The target is a MarR family transcriptional regulator from Selenomonas.

Target sequence: MDNLQVARCFSILDGRSRSYVLEACRPLQLTYSEYVLLLRLFDCEGASQEDLSRALQTDKSAVARTLKLLEQKGFICREKDAEDRRIKRIRLTEYGRMQHPFLLSVMNSWVNYLIDTLSPQDVSCVERNFRILAERSSKADFRELIGKTAR

Starting minibinder sequence: SKILEKYLKILEEEVEKLEEELDEIETAEEVGERFSNIYFRTFDEMESEAKEKGVSDEESERIFKKLLEKENKLFKELMRKFKRRQRRRRRQ

Backbone model:
Amino acid sequence: MDNLQVARCFSILDGRSRSYVLEACRPLQLTYSEYVLLLRLFDCEGASQEDLSRALQTDKSAVARTLKLLEQKGFICREKDAEDRRIKRIRLTEYGRMQHPFLLSVMNSWVNYLIDTLSPQDVSCVERNFRILAERSSKADFRELIGKTAR
Amino acid sequence: SKILEKYLKILEEEVEKLEEELDEIETAEEVGERFSNIYFRTFDEMESEAKEKGVSDEESERIFKKLLEKENKLFKELMRKFKRRQRRRRRQ
């Protein structure tokens, strides 16, 4: 019962967050994947595609497609690594870097709306526990978990 | 479409006004902020008019994409001009 209700809340928050971002980023024509990747690049400019795939917990093909779209739109560029030509390093263009305040404002507006009615104590609790849950989810061994349900 | 043509012209005119002010702006960050404000205001007005006139969601997304493509081009041109003026000021 509690687990089902918790899972439903995660689903609603995820779906509504994606919808909000898509709507708010309509002037820039960003998908949710593009928004997330672009926002991440402000923290790890110069990362390889492989680095970004690991950071976002997304496969390389999905990251490559998203990078291509962002490059086509002029937000990023790709440079071959001087030491290993198979590695491409991702850099924000001046146009892409200009978008940082807007992209942050989108995230801040949504999160502040969600927490607006919560006490400061509850806000701190939510932040702490979301960090714990996110970290645990990124470390999960799906095959091991699936094996346990079979028992 | 008539809506797209109208707002492309408005965007160009507003960016030309900003171009005339470039000598009063000291940083690329401020140029970017002023430019972004122009674009988002223009986009909001275009979106409102498209909705008021019953433009379909599909056509609206097409118009929005084309305005964005123009905006990107205008930004590159404006930033090029700003940097040229910055170099001239430093030589004095």

All structures and binding outcomes described here are computed predictions, not measurements.

## Variant 1: M79Y

The change M79Y, in the binder's third helix, is predicted to destabilize the complex severely. Met79 rests against the target's Glu94, whereas the tyrosine variant cannot be placed reliably on the target. A rigid ring may not fit where the flexible methionine does. The starting design remains the current lead.

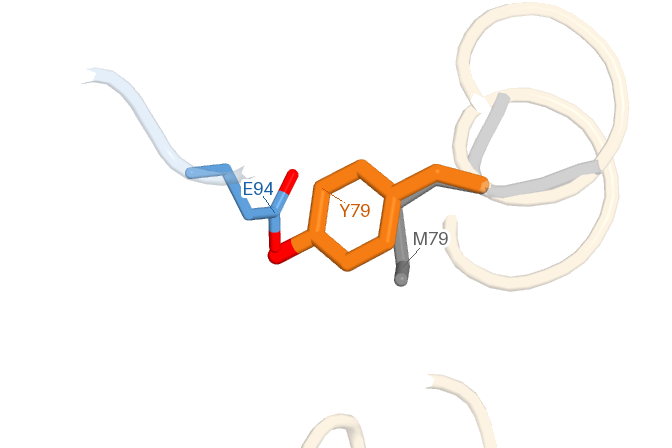
M79Y overlaid on the earlier pose near target Glu94, with the old side chain gray, the new one orange and target residues blue. Dashes in these pictures mark polar contacts in a single prediction; only those that persist from model to model count as bonds in the text.

## Variant 2: G32M

In the second helix, G32M is predicted to destabilize the complex greatly. Gly32 only grazes the target's Met98, and with methionine no dependable binding arrangement emerges. Having no side chain here may let the helix approach the target closely.

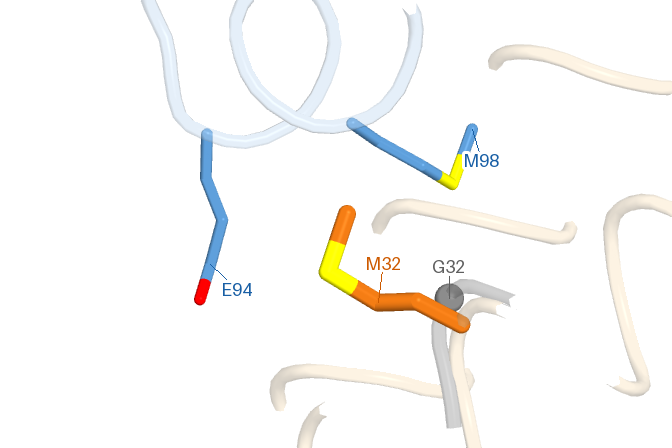
G32M overlaid on the earlier pose, with target Glu94 and Met98.

## Variant 3: F64Y

A large destabilization is predicted for F64Y, in the third helix. Phe64 lies against the target's Arg26. Tyrosine adds only a hydroxyl, yet the binder's placement becomes uncertain, perhaps because that group lacks room or a hydrogen-bonding partner.

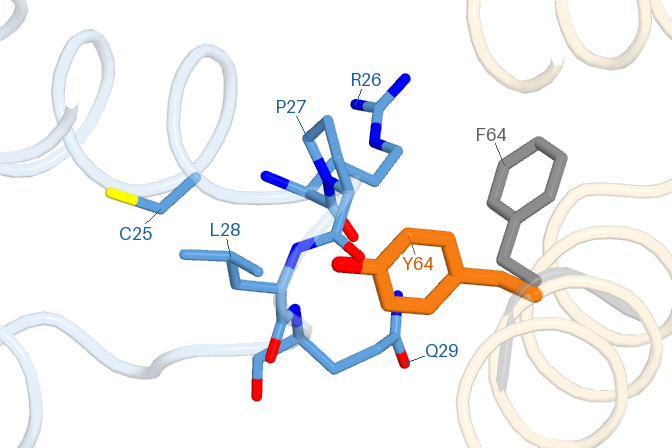
F64Y overlaid on the earlier pose, with target Cys25 through Gln29.

## Variant 4: E47D

E47D, in the second helix, is predicted to stabilize the complex, and this variant becomes the current lead. Both Glu47 and Asp47 form a salt bridge with the target's Arg26, so that contact alone does not explain the gain. The shorter aspartate may give up less freedom of motion on pairing.

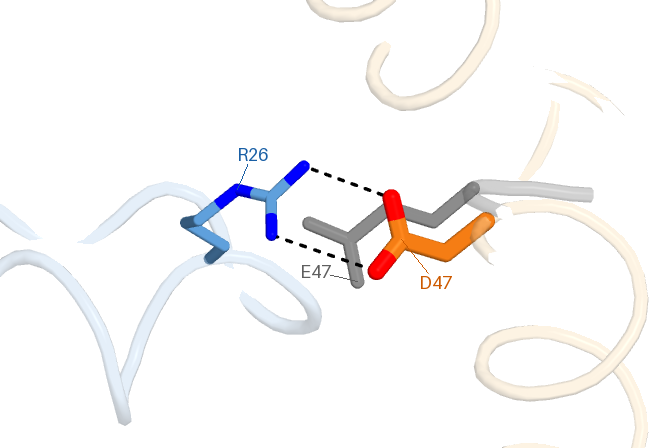
E47D beside target Arg26.

## Variant 5: D47R

Reversing the charge with D47R is predicted to destabilize the complex sharply. The acid that pairs with the target's Arg26 is gone, and no convincing complex forms in the model. Repulsion between the arginines is a likely contributor. The binder keeps Asp47.

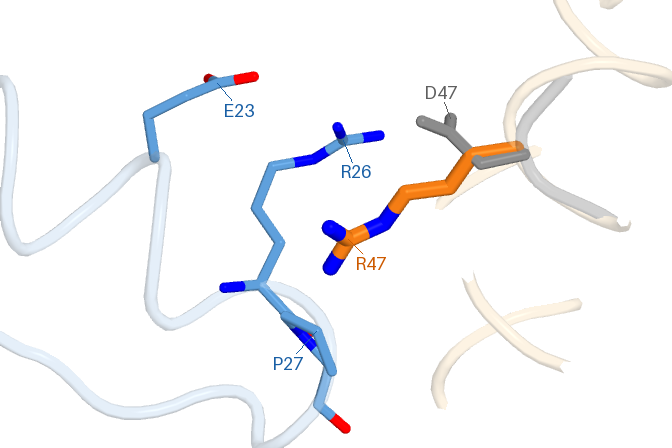
D47R overlaid on the earlier pose, with target Glu23, Arg26 and Pro27.

## Variant 6: E71Q

E71Q, in the third helix, leaves predicted stability about the same and is not kept. Glutamate and glutamine both lie against the target's Tyr95 and hydrogen-bond to it, which suggests that this contact does not need a negative charge.

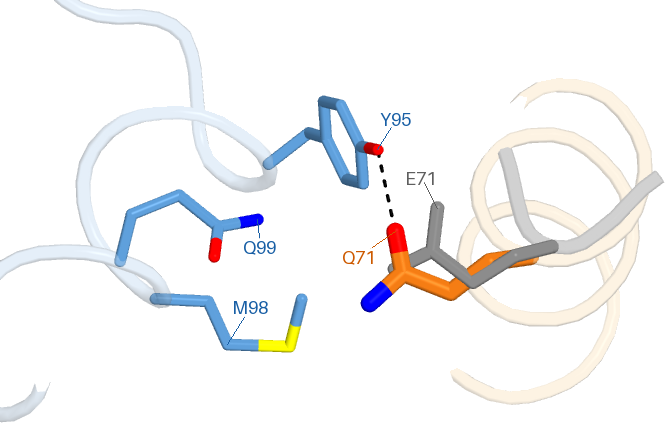
E71Q with target Tyr95, Met98 and Gln99.

## Variant 7: K65T

The third-helix change K65T is predicted to be roughly neutral. Lys65 only brushes the target's Gln29, while Thr65 hydrogen-bonds to it. The binder's Glu61, however, loses the salt bridge it makes with target Arg26 in the current lead. Gain and loss may cancel, and Lys65 stays.

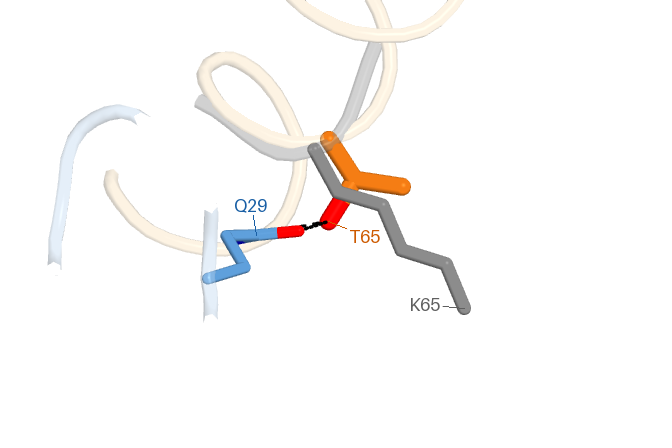
K65T beside target Gln29.

## Variant 8: E61D

Shortening a third-helix acid with E61D has little predicted effect and is not adopted. Glu61 forms a salt bridge with the target's Arg26 and a hydrogen bond with its Gln29, whereas Asp61 scarcely reaches Gln29. A new contact between binder Ser36 and target Met98 may compensate, or these polar links may contribute little.

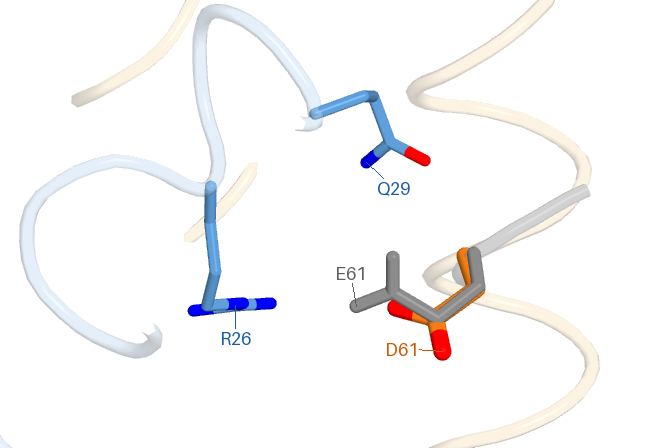
E61D with target Arg26 and Gln29.

## Variant 9: Y39H

Y39H, in the second helix, is predicted to destabilize the complex strongly. Tyr39 sits against the target's Pro27 and hydrogen-bonds to its backbone. With histidine, the binder finds no well-defined position. The smaller ring probably cannot both cover the proline and reach its carbonyl.

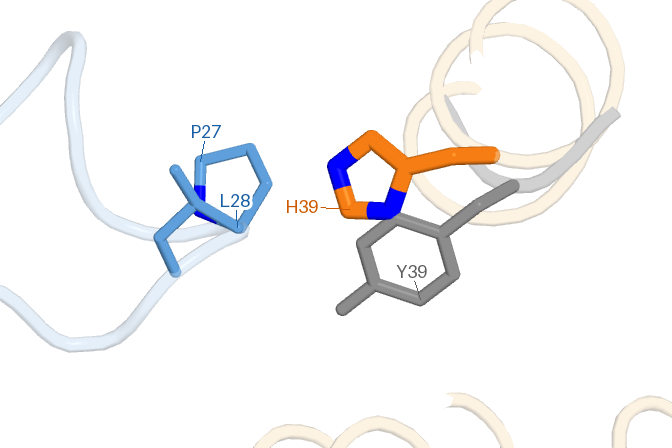
Y39H overlaid on the earlier pose, with target Pro27 and Leu28.

## Variant 10: F43I

One helical turn along, F43I brings a large predicted destabilization. Phe43 covers the target's Arg26 and Pro27, but the isoleucine variant has no reliable bound structure. Aromatic faces pair well with proline and arginine, and a branched aliphatic group appears to be a poor substitute.

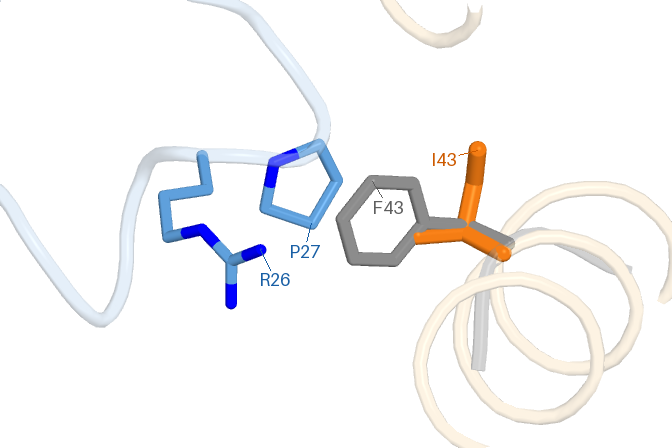
F43I overlaid on the earlier pose, with target Arg26 and Pro27.

## Variant 11: K51R

K51R, in the second helix, is predicted neither to stabilize nor to destabilize the complex appreciably. Lys51 lies near the like charge of the target's Arg26. Arg51 adds a salt bridge to target Glu23 but remains close to Arg26, which may limit the benefit. The current lead is unchanged.

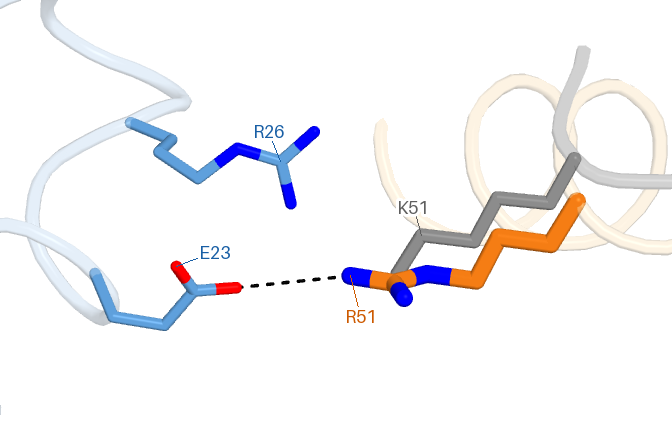
K51R with target Glu23 and Arg26.

## Variant 12: L68N

Predicted stability holds about level with L68N, in the third helix. Like Leu68, Asn68 nestles against the target's Leu28 and Gln29, and it adds a hydrogen bond to the backbone of target Pro27.

Elsewhere, binder Asp47 loses its salt bridge to target Arg26, and binder Glu61 its hydrogen bond to Gln29, while binder Lys51 no longer sits near Arg26. These shifts plausibly offset one another, and Leu68 is retained.

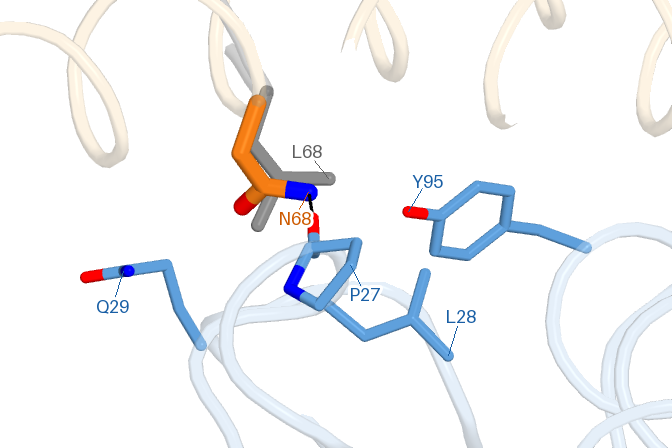
L68N with target Pro27, Leu28, Gln29 and Tyr95.

## Variant 13: N72R

The third-helix change N72R is predicted to stabilize the complex and joins E47D in the current lead. Asn72 hydrogen-bonds to the backbone of the target's Lys73 and touches its Tyr95. Arg72 lies against both residues and hydrogen-bonds to Tyr95 instead. The longer side chain probably buries more surface, outweighing the loss of the salt bridge from binder Glu61 to target Arg26.

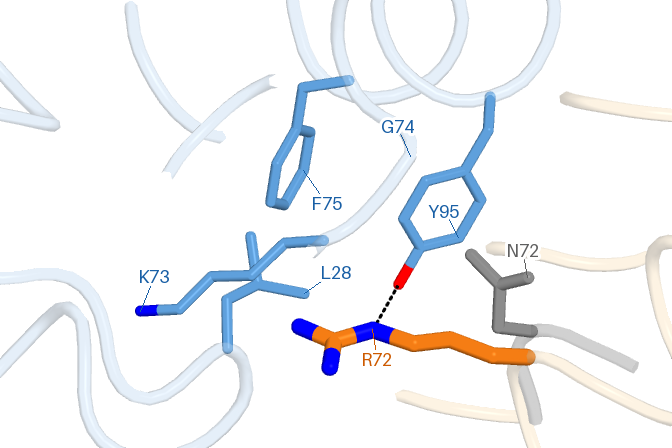
N72R with target Leu28, Lys73, Gly74, Phe75 and Tyr95.

## Variant 14: F75I

F75I, in the binder's third helix, makes little difference to predicted stability and is set aside. The phenylalanine spans the target's Glu94, Tyr95 and Met98, while isoleucine keeps Tyr95 and Met98. Binder Phe35 also loses contact with Met98, and binder Arg72 its hydrogen bond to Tyr95. A smaller hydrophobic group seems sufficient, though the contacts do not show why these losses cost so little.

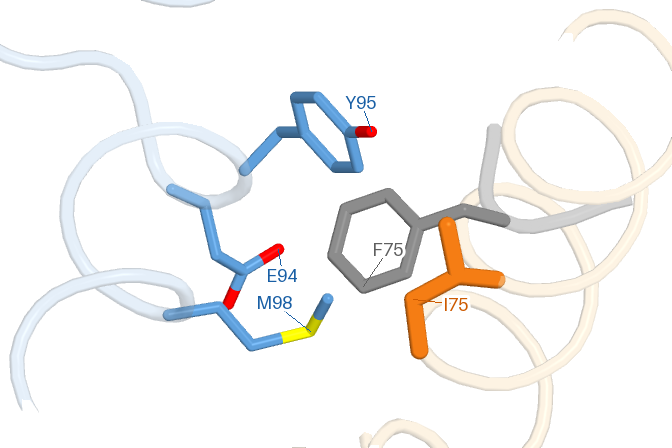
F75I with target Glu94, Tyr95 and Met98.

## Variant 15: F43N

In the second helix, F43N is predicted to destabilize the complex. Asn43 still meets the target's Pro27 but lacks the contact Phe43 makes with target Arg26. Since isoleucine also fares poorly here, the broad aromatic ring seems to matter more than hydrophobicity alone.

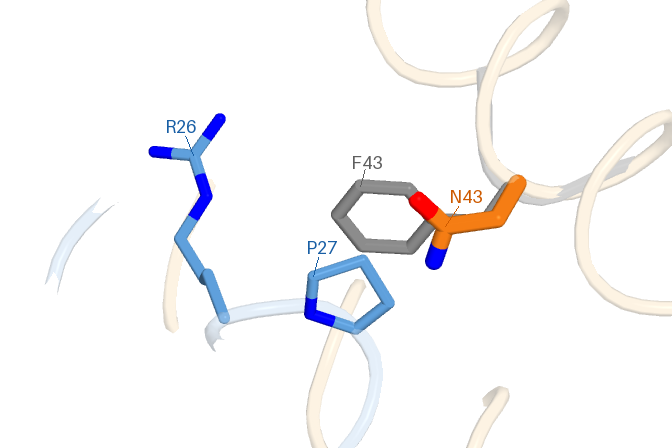
F43N with target Arg26 and Pro27.

## Variant 16: F40D

F40D, also in the second helix, is predicted to destabilize the complex severely. Phe40 fits against a nonpolar patch formed by the target's Pro27, Leu28 and Phe102. With aspartate, the binding mode is unresolved, probably because hydrophobic contact is lost and a charge is costly to bury there.

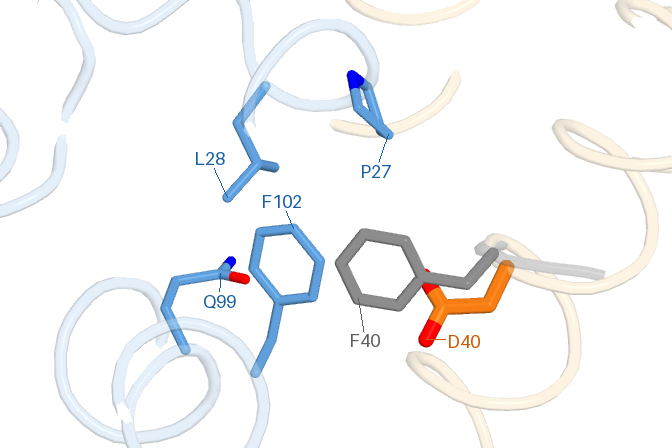
F40D overlaid on the earlier pose, with target Pro27, Leu28, Gln99 and Phe102.

## Variant 17: F35L

Destabilization is predicted for the second-helix change F35L. Phe35 leans on the target's Met98, whereas Leu35 makes no lasting contact with the target, and binder Arg72 loses its hydrogen bond to target Tyr95. Leucine may be too short, although F75I loses these same contacts without a clear penalty, so the explanation is incomplete.

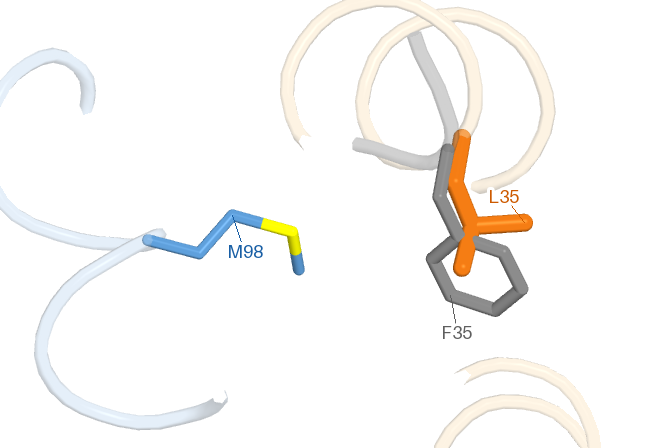
F35L beside target Met98.

## Variant 18: F64A

Removing a third-helix ring with F64A is predicted to stabilize the complex, and the change is kept. Phe64 presses against the target's Arg26, while Ala64 only skims Arg26 and Gln29, and binder Glu61 regains its salt bridge to Arg26. Together with the poor result for tyrosine, this suggests a crowded site where a small residue leaves room for the charges to pair.

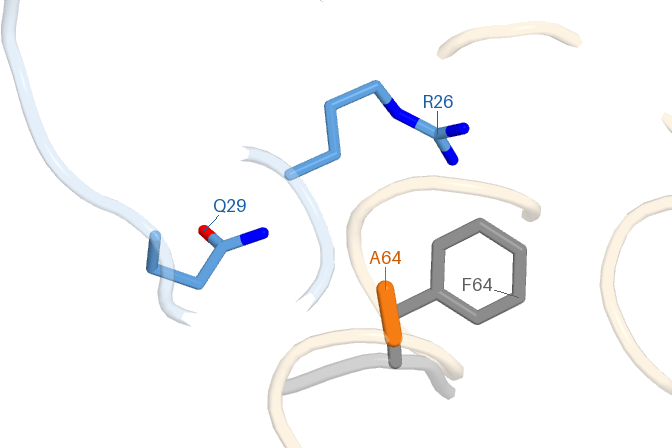
F64A with target Arg26 and Gln29.

## What the target wants from a binder

The best design combines E47D, N72R and F64A and is predicted to form a far more stable complex than the starting design.

Final sequence: SKILEKYLKILEEEVEKLEEELDEIETAEEVGERFSNIYFRTFDEMDSEAKEKGVSDEESERIAKKLLEKERKLFKELMRKFKRRQRRRRRQ

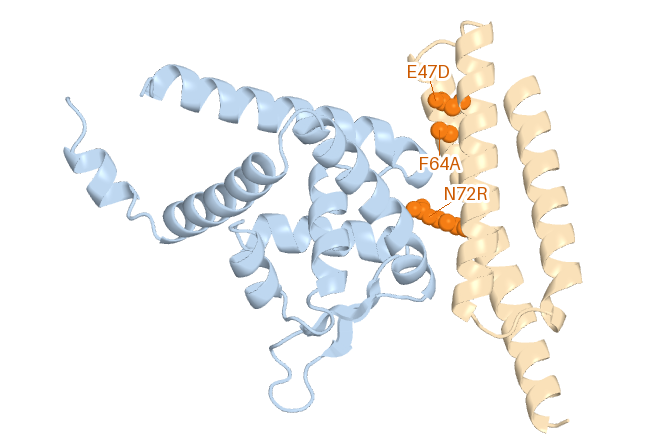
The final complex, with the target pale blue, the binder pale orange and the side chains changed by E47D, F64A and N72R as orange spheres.

On the binder's second helix, the predictions favor an aromatic face: Tyr39, Phe40 and Phe43 around the target's Pro27, and Phe35 against its Met98. Near target Arg26, they favor an acid at binder position 47, preferably aspartate, and a small side chain at 64. Along the third helix, they favor arginine at 72 against target Lys73 and Tyr95. Binder positions 51, 61, 65, 68, 71 and 75 each tolerate the one alternative tried, and an added hydrogen bond or salt bridge does not by itself ensure a predicted gain.

The predictions disfavor replacing the aromatic residues at binder positions 35, 39, 40 and 43 with smaller or more polar ones, putting a positive charge at 47, and adding bulk at 32, 64 or 79.